# Side-chain changes in an antibody Fv against a bacterial DUF2190 domain-containing protein

Target, the DUF2190 domain-containing protein: MSLNNKNYAPIQTITIKATEDIPAFRFVNFAGALCGDGLKSLGATDNLCNDGDFCAVTTIGIVLVEASASISLGADVKSDVGGMAANASLGEYTNGHALDDGVAGDLIRVLLTT

Starting Fv: VH: QVQLVQSGAEVKKPGSSVKVSCKASGGIYDSNGISWVRQAPGQGLEWMGWINIMLGIPNYAQKFQGRVIITADESSNTAYMELNSLKSEDTAVYYCAKATGRYPDDYSDDYIYAFNIWGQGTMVTVSS VL: DIVLTQTPLSLPVSLGDQASISCRSSQSLVASNGNTFLHWYLQKPGQSPKLLIYKASNRFSGVPDRFSGSGSGTDFTLKISRVEAEDLGVYFCSQDKSSPQYTFGAGTKLELK

Structure prediction before any mutation:
Amino acid sequence: MSLNNKNYAPIQTITIKATEDIPAFRFVNFAGALCGDGLKSLGATDNLCNDGDFCAVTTIGIVLVEASASISLGADVKSDVGGMAANASLGEYTNGHALDDGVAGDLIRVLLTT
Amino acid sequence: QVQLVQSGAEVKKPGSSVKVSCKASGGIYDSNGISWVRQAPGQGLEWMGWINIMLGIPNYAQKFQGRVIITADESSNTAYMELNSLKSEDTAVYYCAKATGRYPDDYSDDYIYAFNIWGQGTMVTVSS
Amino acid sequence: DIVLTQTPLSLPVSLGDQASISCRSSQSLVASNGNTFLHWYLQKPGQSPKLLIYKASNRFSGVPDRFSGSGSGTDFTLKISRVEAEDLGVYFCSQDKSSPQYTFGAGTKLELK
């Protein structure tokens, strides 16, 4: 197994009830759904979560998130429509900062911002 | 030295399906995704979707949602693209591509931010 | 979706000419940290696309310095200072700033007069 030989460090994890199926390594909103494009997230998943199940969401720390775009180290990271990591534009919510370079399909480390 | 090697050309009838394979070789084992891009004759490039081979969860372009199935076999380091309900408009060369320039004997830390590795392409011809 | 508009669609040249190809984006391709997610590819007849320029201005390994990329925001340019026969083919710009998908321009065919 290779996660780019990167340690991620969840500091705080809470349990939420999923309101849709949520893949692993996605941003989640406060209602238990995939976080919307450019919107504030609660945190990120590290396991698949089925609709109606309780799942762990990391809210503080370093998470792995699947990238949907090219991301450079230090980039301001938003959630896209699928809860994946993408580049925040002006006016979009920064959910964290990238600790890795990556492109679509990569798992990257994101330092969550509070 | 990462190489993407695709399966051979196919001729299909309308209404059938095609499944194209893309094997990644050359010793790169990271979590990078493999994308599928097609090109109709004389036309531009059209992104279809990607998959992370390790996660096995595909992501599709909206145009192809419902018609394309992208899968992966981690043990063989191979991605597959299956396009169903073929029409003559699906006649195209289908490419797989990924972003990585890191070569095992090259210890440069330069990461490549765009598709720098492409398969050779697979021609799919849909005709009656 | 972000639309990329390339001009011209066909660019006839003589060997040794300077060539300039434009790519305009319907939305800014600049992230809040200043990074620009516009890339250029060359596709020679019968071949797969090959990366030339990434992040607007960075030449990929092995790309000759006669190729240069510039631009910011929504307007981008690829220049070839002296066209050689090996440079003939179709040039595509692409973006991967806007999720969930990559977008390509329609292409610019660089061909001999």
């Amino acid at each position: 197994m290779s996660l780019n030989n990167k340690n991620y460090a969840p500091i705080q994890t809470i349990t939420i009830k999923a309101t849709e199926d949520i893949p692993a390594f996605r941003f989640v909103n406060f209602a238990g759904a995939l976080c919307g494009d450019g919107l504030k997230s609660l945190g990120a998943t590290d396991n698949l979560c089925n609709d109606g199940d309780f799942c762990a969401v990391t809210t503080i720390g370093i998470v792995l998130v699947e990238a949907s775009a090219s991301i450079s180290l230090g980039a301001d990271v938003k959630s896209d429509v699928g809860g994946m990591a993408a580049n925040a534009s002006l006016g979009e919510y920064t959910n964290g900062h990238a600790l890795d370079d990556g492109v679509a399909g990569d798992l990257i480390r994101v330092l969550l911002t509070t | 030295q990462v190489q993407l090697v695709q399966s051979g050309a196919e001729v299909k009838k309308p209404g059938s399906s095609v499944k194209v394979s893309c094997k990644a070789s050359g010793g790169i084992y990271d979590s990078n995704g493999i994308s599928w891009v097609r090109q109709a004759p004389g036309q531009g490039l059209e992104w279809m979707g990607w998959i992370n081979i390790m996660l096995g969860i595909p992501n599709y372009a909206q145009k192809f949602q419902g018609r394309v199935i992208i899968t992966a076999d981690e043990s063989s380091n191979t991605a597959y693209m299956e396009l169903n309900s073929l029409k003559s408009e699906d006649t195209a060369v289908y490419y797989c591509a990924k972003a990585t320039g890191r070569y095992p004997d090259d210890y440069s830390d330069d990461y490549i931010y765009a598709f720098n590795i492409w398969g050779q392409g697979t021609m799919v011809t849909v005709s009656s | 979706d972000i639309v990329l508009t390339q001009t011209p669609l066909s660019l006839p040249v003589s060997l040794g000419d300077q060539a300039s190809i434009s790519c305009r984006s319907s939305q800014s391709l600049v992230a809040s940290n200043g990074n620009t997610f516009l890339h250029w590819y060359l596709q020679k007849p019968g071949q797969s696309p090959k990366l030339l320029i990434y992040k607007a201005s960075n030449r990929f390994s092995g790309v000759p310095d006669r190729f240069s990329g510039s631009g910011s925001g929504t307007d981008f340019t690829l220049k070839i200072s002296r066209v050689e026969a090996e440079d003939l083919g179709v040039y595509f710009c692409s973006q991967d700033k806007s999720s969930p998908q990559y977008t390509f321009g329609a292409g610019t065919k660089l061909e001999l007069k």

The site combined strands with two loops, S68–L73 and D101–A104. It offered small residues, accessible backbone, hydrophobic M84 and several acidic side chains, including D76, D101 and D106.

Target residues carry no prefix, while H: and L: mark the heavy and light chains, each numbered sequentially rather than by an antibody scheme. All structures and binding effects here were computed, not measured. Each variant was built on, and compared with, the best design so far, called the template.

## H:W50->K

H:W50, in CDR-H2, lay against S68, M84, A104 and G105. Under the change to lysine, predicted affinity moved downward. No reliable pose emerged, but a flexible, charged chain was probably a poor substitute for a ring on this largely uncharged patch.

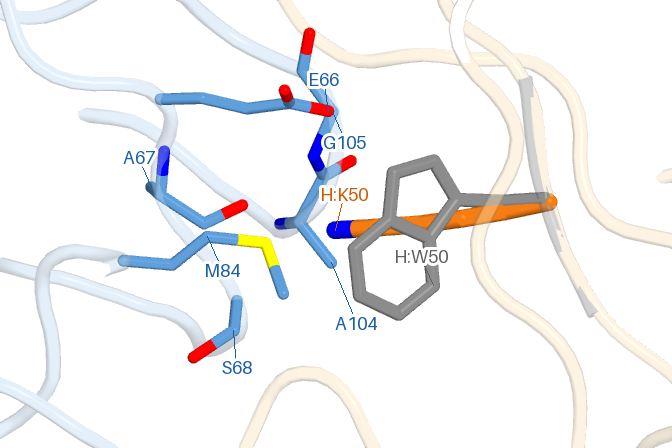
H:W50->K overlaid on the template's pose near S68, M84 and A104, with the old side chain gray, the new one orange and target residues blue. Dashes in these pictures mark polar contacts in a single prediction; a bond that most other predictions lack is treated as absent in the text.

## H:Y113->E

H:Y113, in CDR-H3, touched S72 and D101 and hydrogen-bonded to D101 and, through its backbone, S70. The glutamate variant's modelled interaction lost strength against the template. Its placement was uncertain; losing the ring and bringing an acid toward D101 could both have hurt.

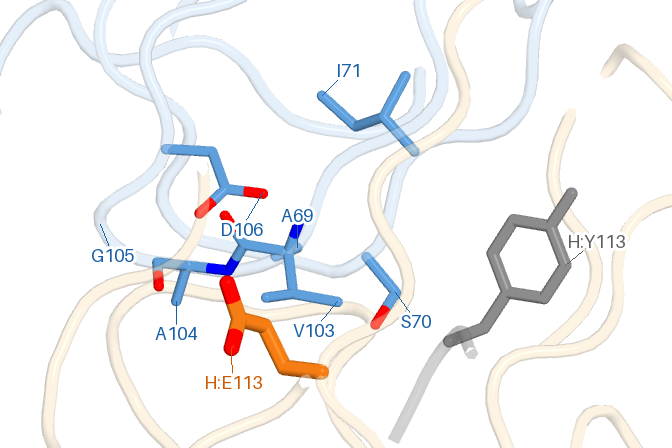
H:Y113->E overlaid on the template's pose near S70, I71 and V103.

## H:S31->T

H:S31, in CDR-H1, hydrogen-bonded to N4. Following the change to threonine, the complex showed impaired predicted binding. The extra methyl group may have been awkward here, though no dependable structure was available to show it.

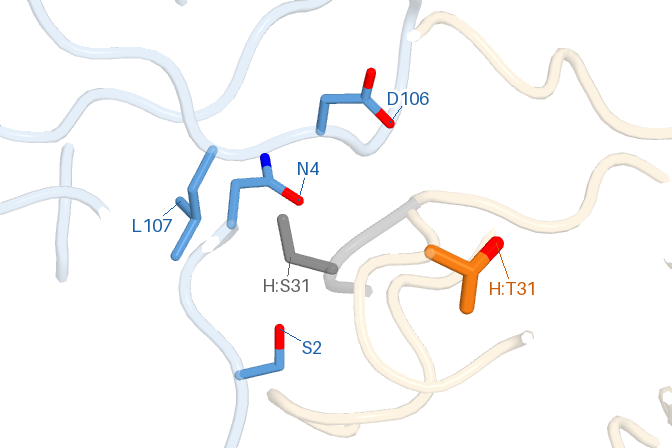
H:S31->T overlaid on the template's pose near N4 and D106.

## H:S31->D + H:Y111->H + L:F37->Q

H:S31 bonded to N4, H:Y111 touched D101 and G102 and bonded to D106, and L:F37 rested on S70 and N87. The prediction for the combined changes was reduced binding. The pose was unresolved, and no single change could be blamed.

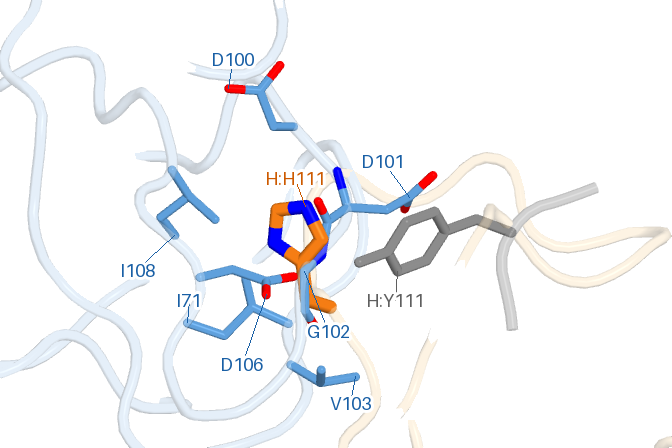
H:Y111->H overlaid on the template's pose near D101, G102 and D106.

## H:N32->A + H:N52->Q + L:S32->N

H:N32 touched D106, H:N52 bonded to the G105 backbone, and L:S32 bonded to D76 and the A88 backbone. Under these changes, computed affinity fell. The new contacts could not be established, but lengthening two short polar side chains may have upset their hydrogen bonds.

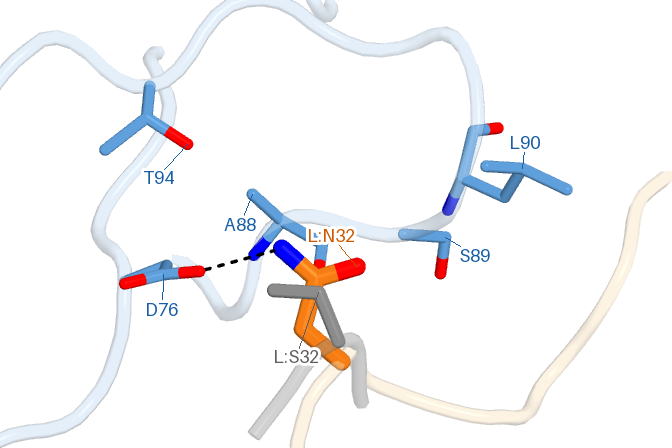
L:S32->N near D76 and A88.

## H:Y29->L

H:Y29, in CDR-H1, made no lasting contact with the target. The leucine variant's predicted interaction gained strength, and it became the template.

Leucine made no stable contact either, and the hydrogen bonds from H:Y111 to D106 and L:S99 to D80 disappeared. The contacts did not explain the gain; an effect on loop shape was one possibility.

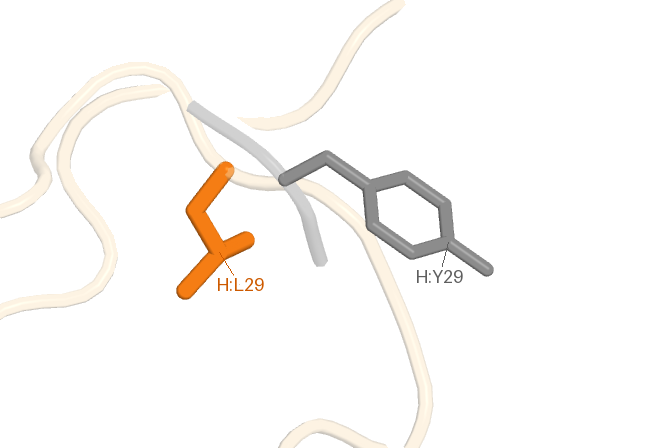
H:Y29->L, with the earlier binder overlaid on the variant's pose and no target residue close enough to draw.

## H:W50->F

H:W50 still covered S68, M84, A104 and G105. Following the change to phenylalanine, the complex showed improved predicted binding, and the change was kept.

The smaller ring covered the same residues. Elsewhere, H:I57 reached P23, L:F37 reached I71 and H:Y111 regained its D106 bond, while H:N59 lost its packing on M84 and L:K97 on N87. Unlike lysine, phenylalanine preserved a flat aromatic face, and its lesser bulk perhaps let neighbouring loops settle.

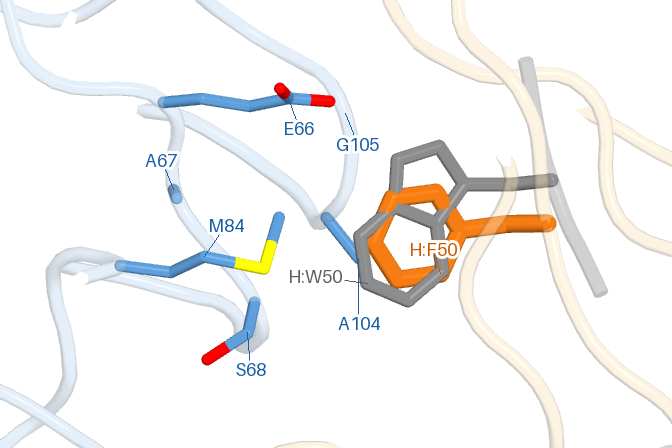
H:W50->F near S68, M84, A104 and G105.

## H:Y111->S + H:Y113->R + L:F37->I

H:Y111 contacted D101, G102 and D106. H:Y113 lay across S70, S72, D101 and V103, bonding to S72 and D101, and L:F37 touched S70 and I71. The prediction was greatly reduced binding.

No trustworthy pose remained. Arginine might seem suited to D101, but any attraction apparently could not offset the combined loss of aromatic surface.

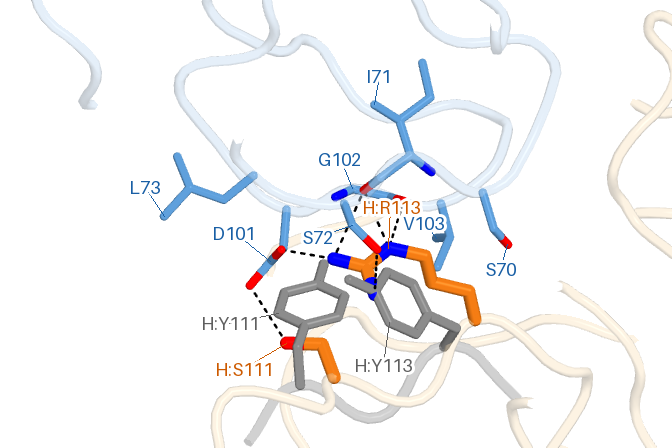
H:Y113->R and H:Y111->S near S70, S72, D101 and G102.

## H:Y113->L

H:Y113 spanned S70, S72, D101 and V103, with hydrogen bonds to S72 and D101. Under the change to leucine, predicted affinity dropped steeply. The variant could not be placed reliably. Hydrophobicity alone seemed insufficient, since leucine lacked tyrosine's reach, ring and hydroxyl.

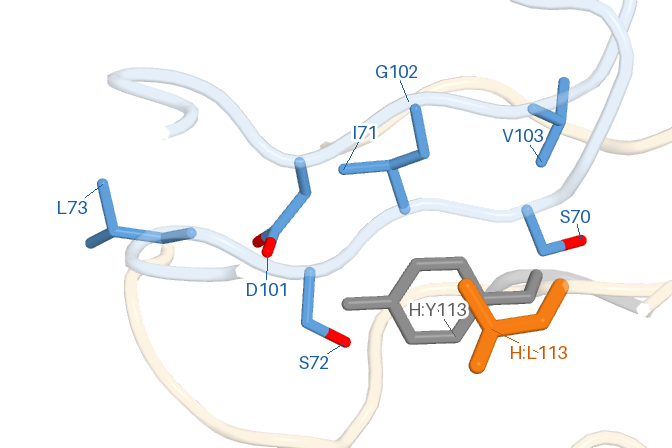
H:Y113->L near S72, D101 and V103.

## L:F37->S

L:F37, in CDR-L1, rested on S70 and I71. The serine variant's modelled interaction lost strength against the template.

Serine only grazed N87. Hydrogen bonds from H:Y113 to S72, L:S32 to the D76 backbone and L:N33 to the L73 backbone vanished, although H:Y111 gained bonds to the D101 and G102 backbone and L:A31 met N87. The ring probably both filled space and positioned its neighbours.

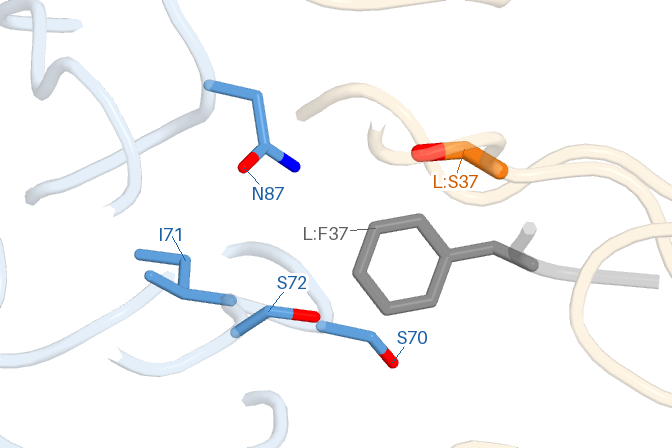
L:F37->S near S70, I71 and N87.

## H:G33->A

H:G33, in CDR-H1, shared a backbone-to-backbone hydrogen bond with A104. Following the change to alanine, the complex showed improved computed binding, giving a new template.

Packing against G105 replaced that bond. Because glycine has no side chain, the target plausibly had room here for a close-fitting methyl group.

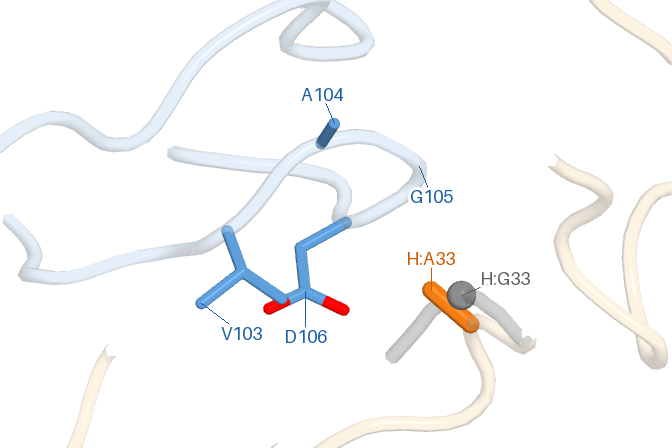
H:G33->A near A104 and G105.

## H:R102->K + L:A31->D + L:K97->L

H:R102 only brushed D101, as L:A31 did N87, while L:K97 lay against N87 and bonded to it through the backbone. The prediction was enhanced binding, and all three changes were carried forward.

H:K102 had no persistent contact, L:D31 hydrogen-bonded to S72, and L:L97 kept both interactions with N87. Nearby, L:N33 gained packing on G74 and L:N35 lost its packing on S72. Aspartate is a good hydrogen-bond acceptor for serine and may have helped, but no change was tested alone.

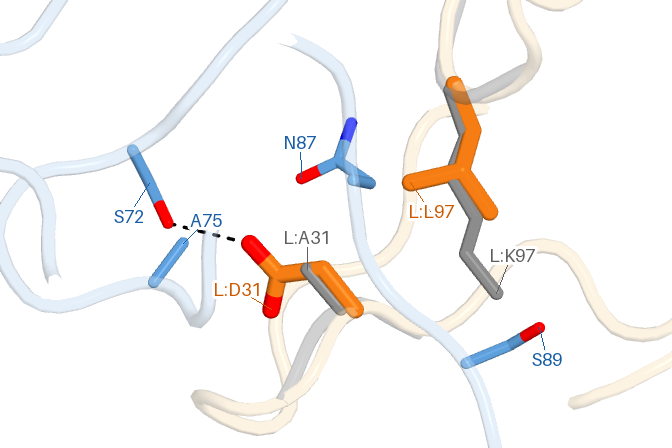
L:K97->L and L:A31->D near S72 and N87.

## H:F50->I + L:F37->E + L:Y102->L

H:F50 covered S68, M84, A104 and G105, L:F37 touched S70, and L:Y102 lay on A104 and bonded to its backbone. Under these changes, predicted affinity moved sharply downward.

Isoleucine retained only A104, glutamate scarcely reached S70, and leucine held no lasting contact. Removing these rings together probably hollowed out the interface.

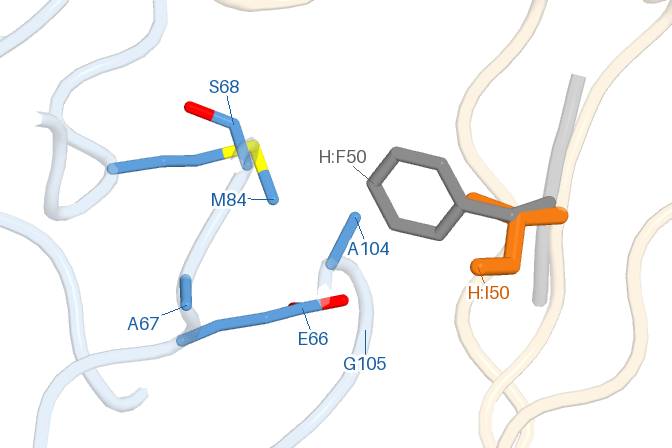
H:F50->I near S68, M84 and A104.

## H:Y111->E + H:Y113->N + L:S32->N

H:Y111 touched D101 and G102. H:Y113 bridged S70–S72 and D101–V103, bonding to D101, and L:S32 touched D76 and bonded to its backbone. The variant's computed interaction lost much strength against the template.

H:E111 still touched D101 but put negative charge beside it and D106. H:N113 reached only S70 and V103, while L:N32 bonded to D76. L:D31 and L:N33 lost their bonds to S72. Repulsion and a shrunken bridge were likely causes, though their shares could not be separated.

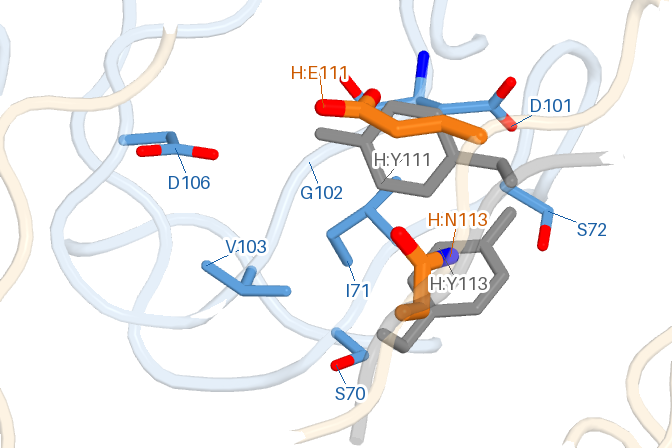
H:Y113->N and H:Y111->E near S70, D101, V103 and D106.

## H:F50->I

The template's H:F50 rested on S68, M84, A104 and G105. Following the change to isoleucine alone, the complex showed impaired predicted binding.

Isoleucine again touched only A104, although H:N59 picked up M84. A branched chain apparently could not cover the patch as a ring did. The loss was smaller than with L:F37->E + L:Y102->L added, suggesting that this pair had carried its own cost.

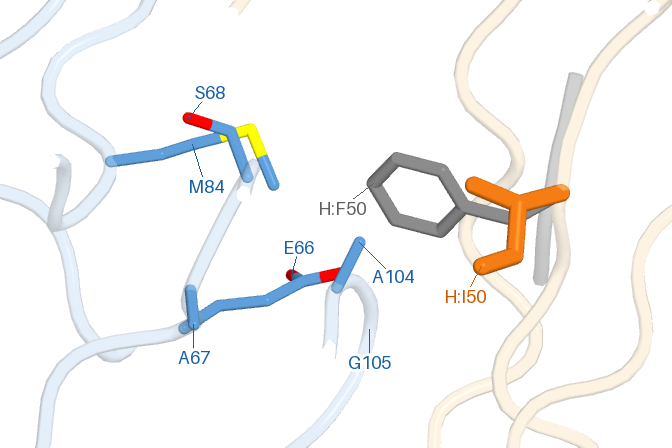
H:F50->I near M84, A104 and G105.

## L:N35->Q

L:N35, in CDR-L1, hydrogen-bonded to S72. The prediction for glutamine was essentially unchanged binding, so the template stayed.

The longer amide only skimmed S72, and H:I57 gained contact with P23. The original bond was perhaps dispensable because L:D31 and L:N33 also engaged S72.

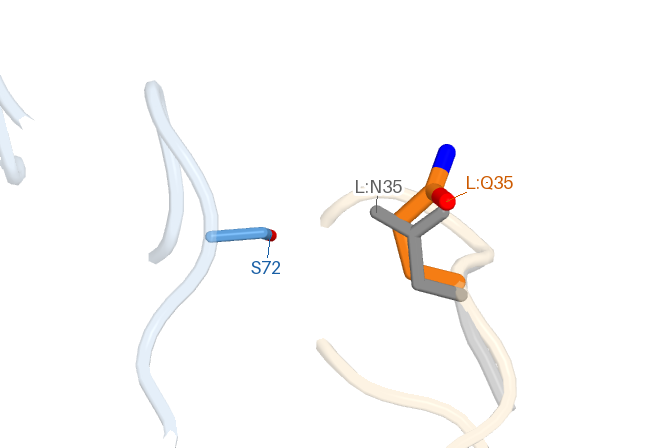
L:N35->Q near S72.

## The resulting design and the target's preferences

The best design carried H:Y29->L + H:G33->A + H:W50->F + H:R102->K + L:A31->D + L:K97->L. It was predicted to bind far better than the start, with a confidently modelled interface.

Final Fv: VH: QVQLVQSGAEVKKPGSSVKVSCKASGGILDSNAISWVRQAPGQGLEWMGFINIMLGIPNYAQKFQGRVIITADESSNTAYMELNSLKSEDTAVYYCAKATGKYPDDYSDDYIYAFNIWGQGTMVTVSS VL: DIVLTQTPLSLPVSLGDQASISCRSSQSLVDSNGNTFLHWYLQKPGQSPKLLIYKASNRFSGVPDRFSGSGSGTDFTLKISRVEAEDLGVYFCSQDLSSPQYTFGAGTKLELK

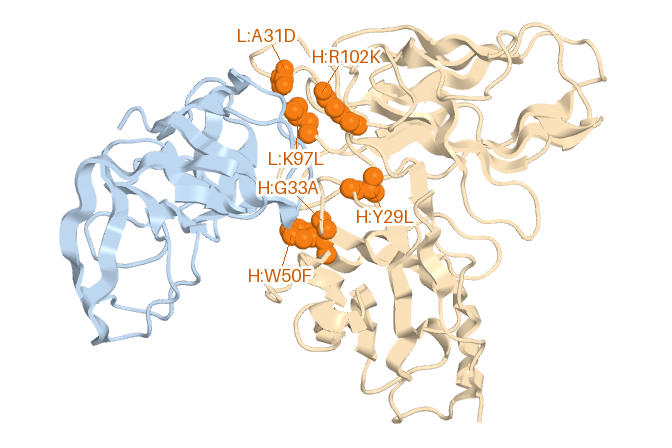
The whole final complex, with the target pale blue, the binder pale orange and side chains that differ from the start as orange spheres.

The predictions favored aromatic rings against this target's small residues: phenylalanine at H:50 over S68, M84, A104 and G105, tyrosine at H:113 bridging the two loops and bonding to D101, and phenylalanine at L:37 on S70. Tyrosines at H:111 and L:102 also appeared useful, though they were changed only in combinations.

Around the rings, the predictions favored alanine at H:33 against G105, serine at H:31, which ended up bonded to D106, and leucine at H:29, outside the contact surface. Short polar light-chain residues supplied hydrogen bonds to S68, S70, S72 and D76, and L:35 tolerated either amide. The predictions argued against trading interface rings for small, aliphatic or charged side chains, and against acids at H:111 or H:113, beside D101 and D106.